Biochemist: The target is endoribonuclease L-PSP from Stappiaceae: MQERIVNPVSGIYPATGDYVHAVELTGAQRILYLSGTMGLKADGTAPGTLEEQLTCVWSNIRHILSEAQMTTDNIVRVTSYMRDPAYAVQNQQARLAALGERRVPTTAIVAQTLSEDWKIEIEVIAAA

The starting nanobody, numbered sequentially like the target, is: EVQLVESGGGLVQAGGSLRLSCVASGIIIENHFMAWYRQPPGNERDWVATIYGKITAYADSVKGRFTVSRDNAKNTLYLQMNSLEPEDTATYYCWDANSIIWGQGTLVTVSS

The two are predicted to dock like this:
Amino acid sequence: MQERIVNPVSGIYPATGDYVHAVELTGAQRILYLSGTMGLKADGTAPGTLEEQLTCVWSNIRHILSEAQMTTDNIVRVTSYMRDPAYAVQNQQARLAALGERRVPTTAIVAQTLSEDWKIEIEVIAAA
Amino acid sequence: EVQLVESGGGLVQAGGSLRLSCVASGIIIENHFMAWYRQPPGNERDWVATIYGKITAYADSVKGRFTVSRDNAKNTLYLQMNSLEPEDTATYYCWDANSIIWGQGTLVTVSS
């Protein structure tokens, strides 16, 4: 699989340092579409703090990826749904920690998740 | 060279006030997602406050006491800290989320 970053430096607003405008994939053998993943514990309950939910959501994503013989290095797109704009920087920090040096196309918006207790929900696409 | 430089830290008695500054050079921080973090002695770096445009957000422990603001003409981020408590003792860092850059930090010590 070949990855090409498409991150124009003019003719569009600049991407921030935590994402790129696009990634082109050529010759992908497998594509994994993860469902929107919540920051829930294994018993389905939501921890009370944003920090705990961010830890849980990335742990859940890593677990799903590992079942497909993938890691966070295979992630090619992230979409984050947050209940409150106040979560934006902490959500970014957790994503940067999970991705390391990888920069992928990213959407982050405020939305009403299906339960008031779900502070964040993250949708990932991965490839190999 | 892109830098964020914090200043305004120091020793202050409980109940006192301080204003921290974070001066950016080599970048323009207007319309950036900016934040303050703090690292208490022997502990991890904790989120304190965020600013983006008109949006501000604060950790529960500082809400009502701290105010984050930005002066675009001076390319500077501020943290006004009022009603300081000994638990506010930490090294304070500014963070530019757009360029993924930390400042070097400024120490705040709140004495009882």

Structural biologist: All structures and effects on binding here are computed, and none has been tested experimentally.

Biochemist: True or false: the N98→Q + I100→H mutant and the starting nanobody, our reference, bind about equally.

Structural biologist: False; predicted binding is far worse. In the reference's CDR3, N98 touches target T16 and forms a backbone hydrogen bond with G17, while I100 rests against target G17, D18 and L96. The mutant has no reliable pose. Polar histidine may suit that spot poorly, but the replacements can't be separated.

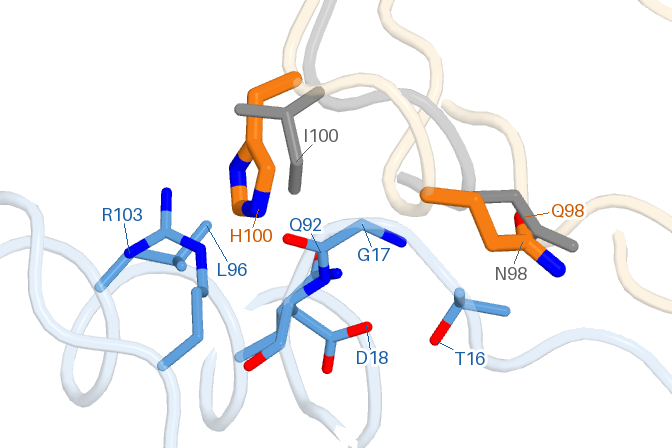
N98→Q + I100→H overlaid on the reference pose near target T16, G17, D18 and L96, with old side chains gray, new ones orange and target residues blue. Only one of the repeated predictions is pictured each time, with dashes for its possible hydrogen bonds; the text goes by what most predictions agree on, which may be fewer bonds.

Biochemist: Is E30→A + Y52→W likely to hurt the interaction?

Structural biologist: No, it's predicted to help, and this becomes the reference. CDR1 position 30 makes no steady contact before or after. In CDR2, tryptophan reaches target P85, which tyrosine doesn't. Aromatic rings sit well against proline, a plausible but unisolated contribution.

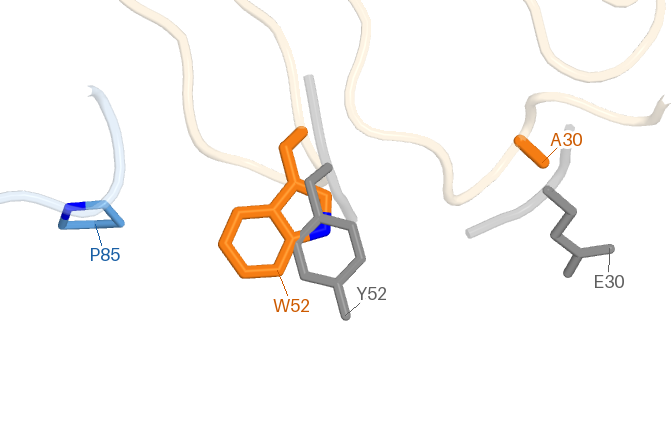
E30→A + Y52→W, shown with target P85.

Biochemist: What's the outcome of I55→V + W95→H?

Structural biologist: A large predicted reduction, with no trustworthy pose. I55 in CDR2 normally covers target P85 and A86. W95 in CDR3 hydrogen-bonds to target Q92 and lies against Q93 and L96. Both replacements are smaller, so lost nonpolar surface may be responsible.

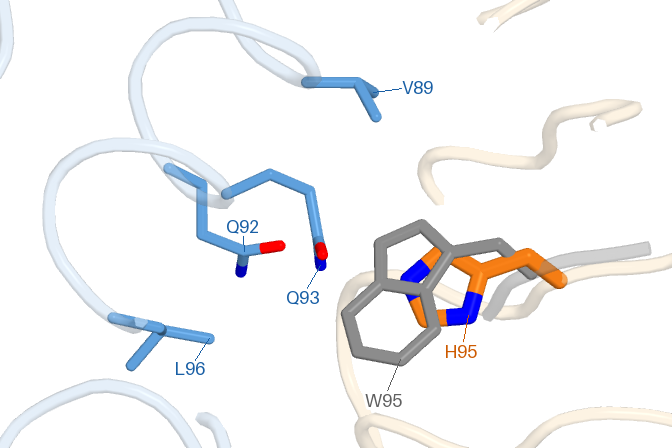
W95→H beside target V89, Q92, Q93 and L96.

Biochemist: What happens if we go with W52→F + I55→L + T56→I?

Structural biologist: Predicted binding improves, so all three CDR2 replacements join the reference. The contacts don't explain it: F52 gives up target P85, L55 keeps P85 but loses A86, and position 56 has no steady contact either way.

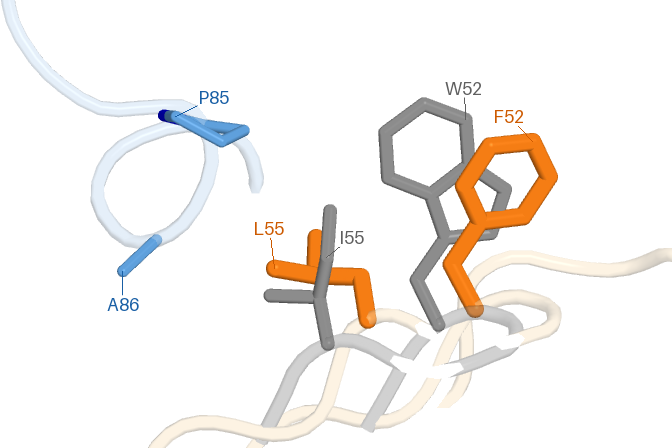
W52→F and I55→L near target P85 and A86.

Biochemist: I'm worried W95→S + A97→T might wreck binding. Should I be?

Structural biologist: Yes, it's predicted to worsen greatly, and no dependable pose emerges. Serine can't span target Q92, Q93 and L96 as tryptophan does. A97, also in CDR3, hydrogen-bonds to target Q92 through its backbone, and a branched threonine might crowd that approach.

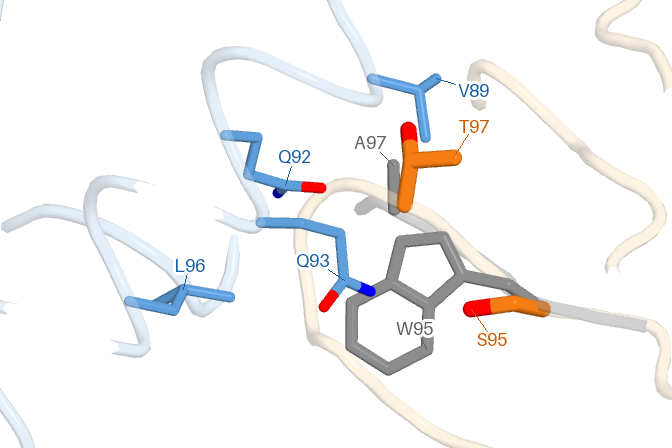
W95→S + A97→T overlaid on the reference pose by target Q92, Q93 and L96.

Biochemist: After L55→V + I100→P, does the nanobody bind more or less tightly?

Structural biologist: Less tightly, by prediction, so the reference stays. V55 touches target A86 as well as P85, while P100 keeps target G17 and L96 but loses D18. Proline also constrains the backbone and lacks an amide hydrogen, which may disturb CDR3.

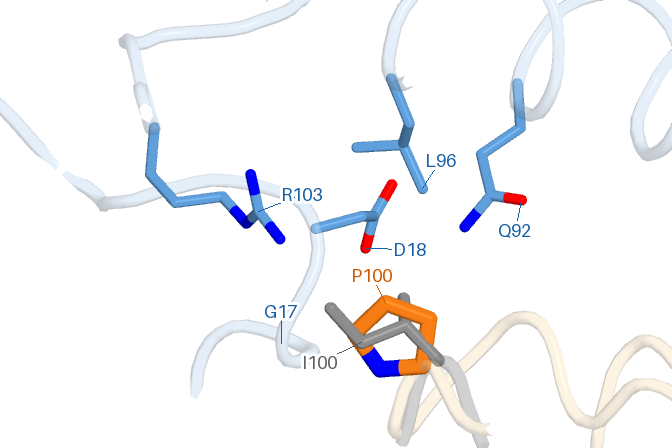
I100→P near target G17, D18 and L96.

Biochemist: I claim T50→R + N98→S binds about as well as the reference. True or false?

Structural biologist: False; it's predicted to bind far worse, with no settled pose. T50 in CDR2 meets target V89, a nonpolar neighbor that may not accommodate a long, charged arginine. Serine also shortens the side chain beside target T16, so either could contribute.

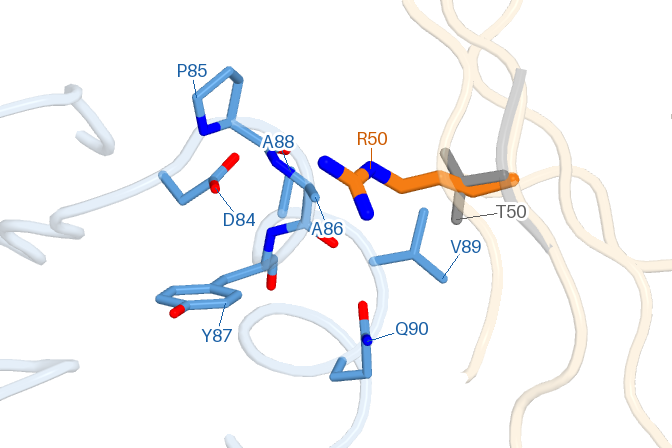
T50→R overlaid on the reference pose near target P85, A86 and V89.

Biochemist: Would L55→K + A97→V hurt the interaction?

Structural biologist: Yes, badly in the prediction, which can't place the nanobody reliably. Lysine brings charge where leucine meets nonpolar target P85. Valine adds bulk where the binder's backbone bonds to target Q92. Both are plausible liabilities.

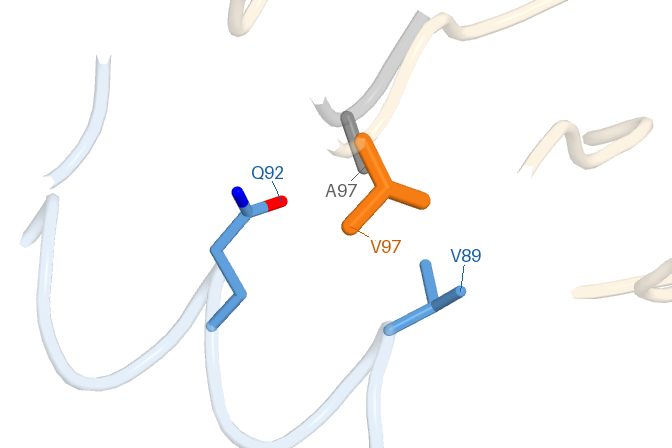
A97→V beside target V89 and Q92.

Biochemist: What outcome does L55→I + N98→T give?

Structural biologist: A predicted reduction. I55 reaches target A86 in addition to P85, and T98 retains the target T16 contact and the backbone bond to G17. Nothing is visibly lost, so the contacts leave this unexplained.

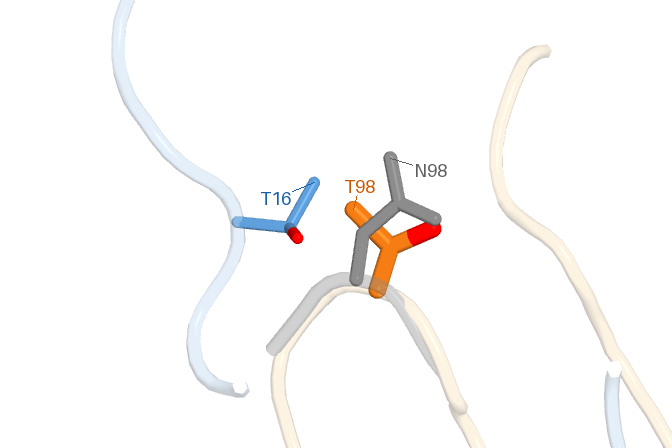
N98→T next to target T16.

Biochemist: And if we go with T50→S + I100→V?

Structural biologist: Predicted binding gets much weaker, and the pose is uncertain. Each replacement removes one carbon, one beside target V89 and the other beside G17, D18 and L96. A looser fit is possible, but this pair can't show which trim matters.

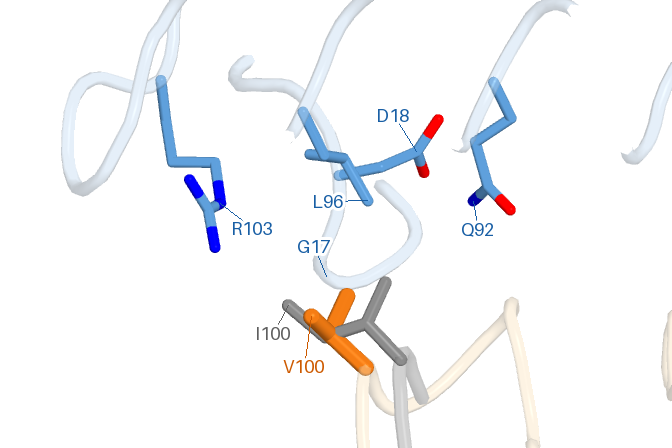
I100→V near target G17, D18 and L96.

Biochemist: Should I worry about T50→M + L55→V + N98→Y?

Structural biologist: Yes, binding is predicted to worsen. M50 adds target A86 to its V89 contact, V55 still meets P85, and Y98 keeps both T16 and the backbone bond to G17. The contacts don't identify a cause.

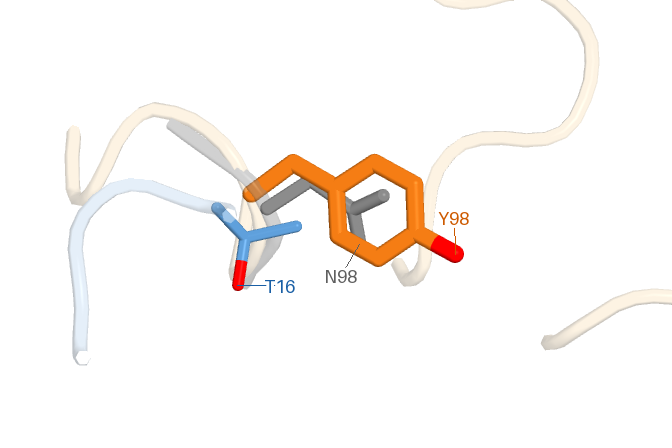
N98→Y next to target T16.

Biochemist: With F33→N + I100→T, is binding tighter or looser?

Structural biologist: Far looser, the modeling suggests, with no credible pose. F33 in CDR1 rests on target A88, and I100 reaches target L96 alongside G17 and D18. Both become smaller and polar, which probably suits those nonpolar contacts poorly.

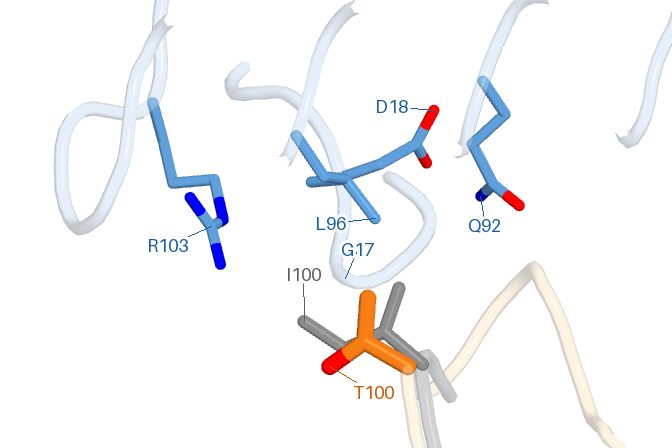
I100→T overlaid on the reference pose near target G17, D18 and L96.

Biochemist: True or false: A57→L + W95→T and the reference bind about equally.

Structural biologist: False; predicted binding is far worse, and the pose shifts. CDR2 position 57 leaves target A86 and only grazes P85. T95 hydrogen-bonds to target Q93, abandoning Q92 and L96. The binder's W47, F52 and A97 find target A86, T16 and V89, respectively, but W47 loses Q90, L55 loses P85, and A97 loses its Q92 bond. The new contacts apparently don't compensate.

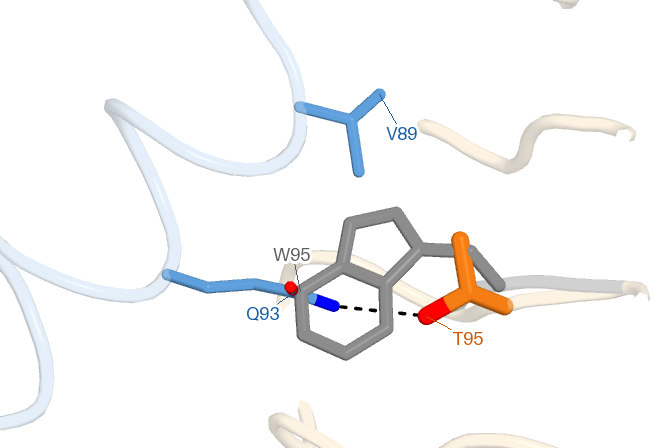
W95→T near target V89 and Q93, with the old binder overlaid on the new pose.

Biochemist: Is W95→Q + A97→V likely to harm the interaction?

Structural biologist: Yes, the predicted loss is large, and no pose is convincing. Glutamine can hydrogen-bond but offers no broad ring to target Q93 and L96. Valine may again crowd the backbone's approach to target Q92.

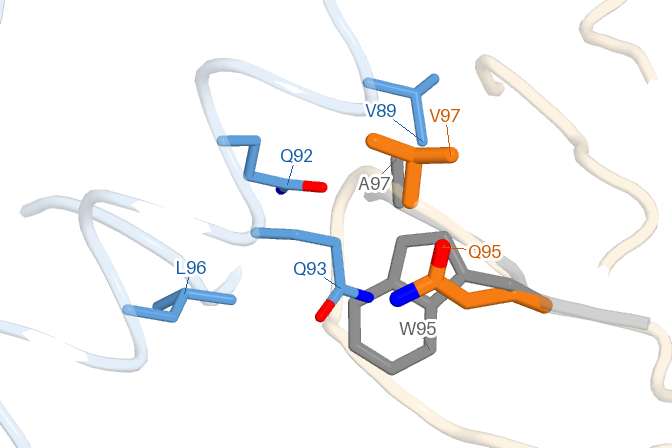
W95→Q + A97→V overlaid on the reference pose by target Q92, Q93 and L96.

Biochemist: What's the binding outcome of L55→P + N98→S?

Structural biologist: A large predicted reduction. P55 loses hold of target P85, while S98 preserves the contacts with target T16 and G17, and framework Y37 gains a hydrogen bond to target Q93. The lost CDR2 contact is the visible suspect, though serine isn't cleared.

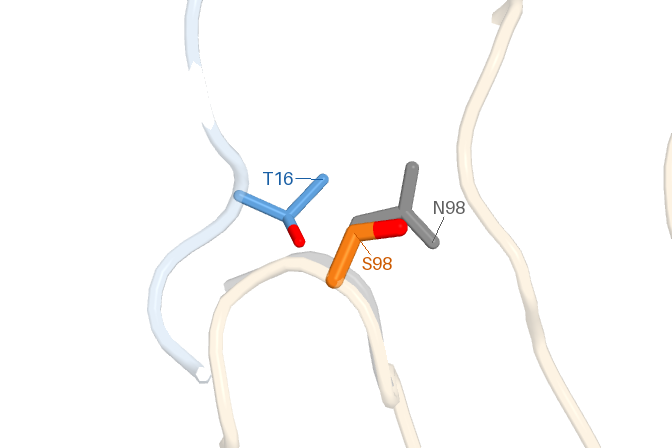
N98→S next to target T16.

Biochemist: What happens with G53→R + I100→V?

Structural biologist: Predicted binding improves, making this the reference. CDR2 position 53 has no steady contact with either residue, and V100 keeps target G17, D18 and L96, so the gain isn't explained. Valine is evidently tolerated here, which casts suspicion on T50→S in the earlier pairing.

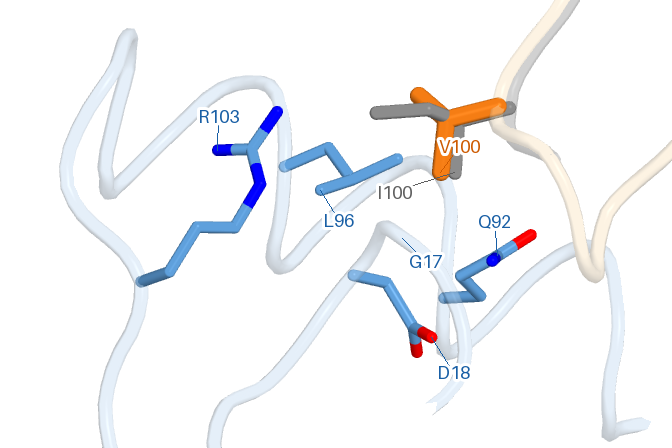
I100→V beside target G17, D18 and L96.

Biochemist: I'm worried about T50→F + N98→S. Should I be?

Structural biologist: Yes, binding is predicted to fall sharply. F50 spreads over target P85, A86 and V89, but the binder's F33 loses V89, perhaps displaced by the new ring. S98 keeps target T16 and G17, yet every mutant carrying it so far fares badly, so the cause remains ambiguous.

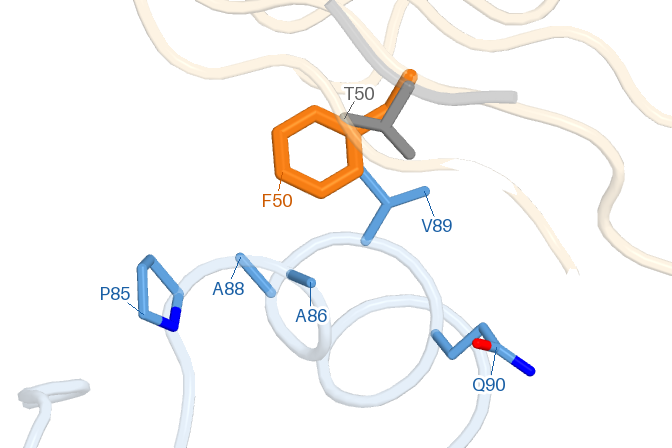
T50→F near target P85, A86 and V89.

Biochemist: After W95→Y + N98→Y, does it bind more or less tightly?

Structural biologist: More tightly, by prediction, and both enter the reference. Y95 gives up target L96 but touches V89 and Q93 and hydrogen-bonds to both Q92 and Q93, while framework Y37 loses its Q93 contact. Y98 retains target T16 and G17. A ring with a hydroxyl plausibly suits those glutamines, though neither tyrosine is assessed alone.

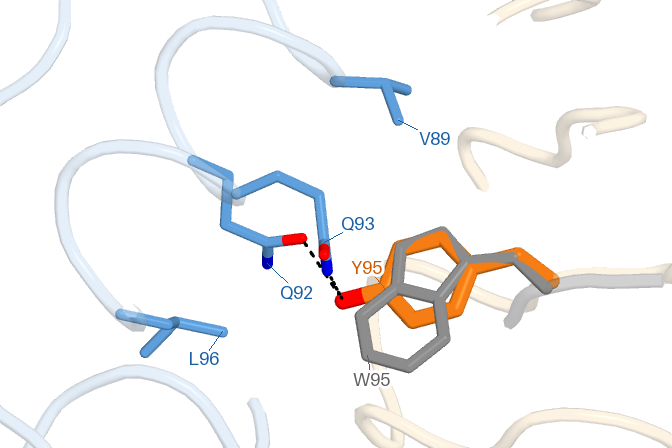
W95→Y among target V89, Q92, Q93 and L96.

Biochemist: True or false: F33→T + Y98→R binds about as well as the reference.

Structural biologist: False; predicted binding is worse. F33 covers target A88 and V89, whereas threonine only brushes V89. R98 maintains target T16 and the backbone bond to G17. Lost nonpolar coverage is the apparent cost, although arginine may contribute.

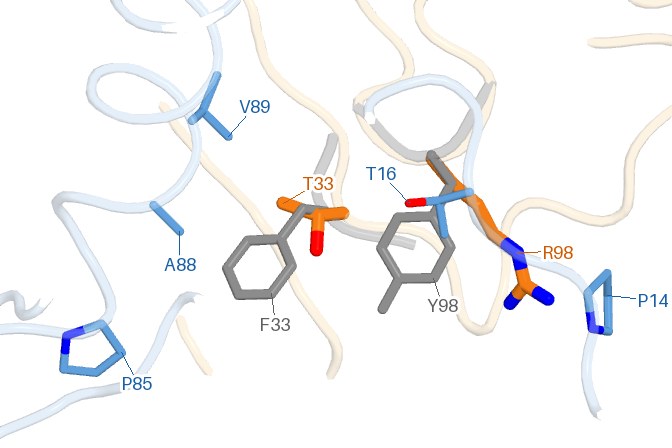
F33→T + Y98→R near target T16, A88 and V89.

Biochemist: Which design comes out best overall?

Structural biologist: The current reference, with a confidently modeled interface and far better predicted binding than the start. It carries E30→A + Y52→F + G53→R + I55→L + T56→I + W95→Y + N98→Y + I100→V: EVQLVESGGGLVQAGGSLRLSCVASGIIIANHFMAWYRQPPGNERDWVATIFRKLIAYADSVKGRFTVSRDNAKNTLYLQMNSLEPEDTATYYCYDAYSVIWGQGTLVTVSS

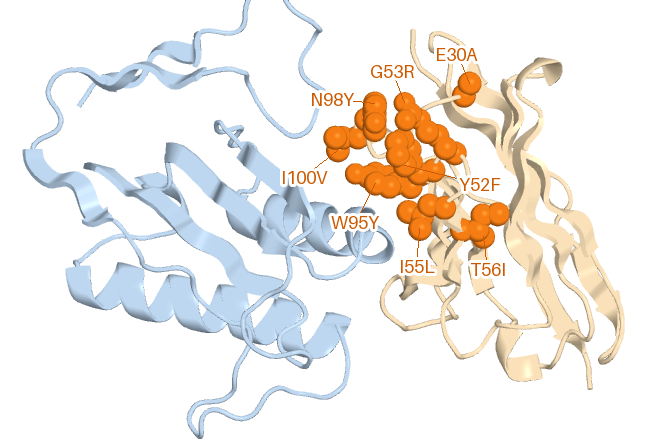
The final complex, with the target pale blue, the binder pale orange and side chains that differ from the start as orange spheres.

Biochemist: What does this target want from a binder?

Structural biologist: The predictions favor nonpolar cover for the target's helical face. Binder F33 meets A88 and V89, A35 and Y37 also meet V89, and L55 covers P85 and A86. Framework W47 and W102 rest against target Q90 and Q93.

In CDR3, they favor a large aromatic residue that can hydrogen-bond at 95, with tyrosine engaging target Q92 and Q93, and a small alanine at 97, whose backbone bonds to Q92. Position 98 bonds to target G17 through its backbone with several different side chains; the best design has tyrosine against T16. Position 100 suits valine or isoleucine against target G17, D18 and L96.

The predictions disfavor small polar residues at 33, smaller polar ones at 95, branching at 97, serine at 98, lysine or proline at 55, polar residues or proline at 100, and every replacement tried for T50. All of these come from combined replacements, so each preference is an inference, and extra contacts alone don't guarantee better predicted binding.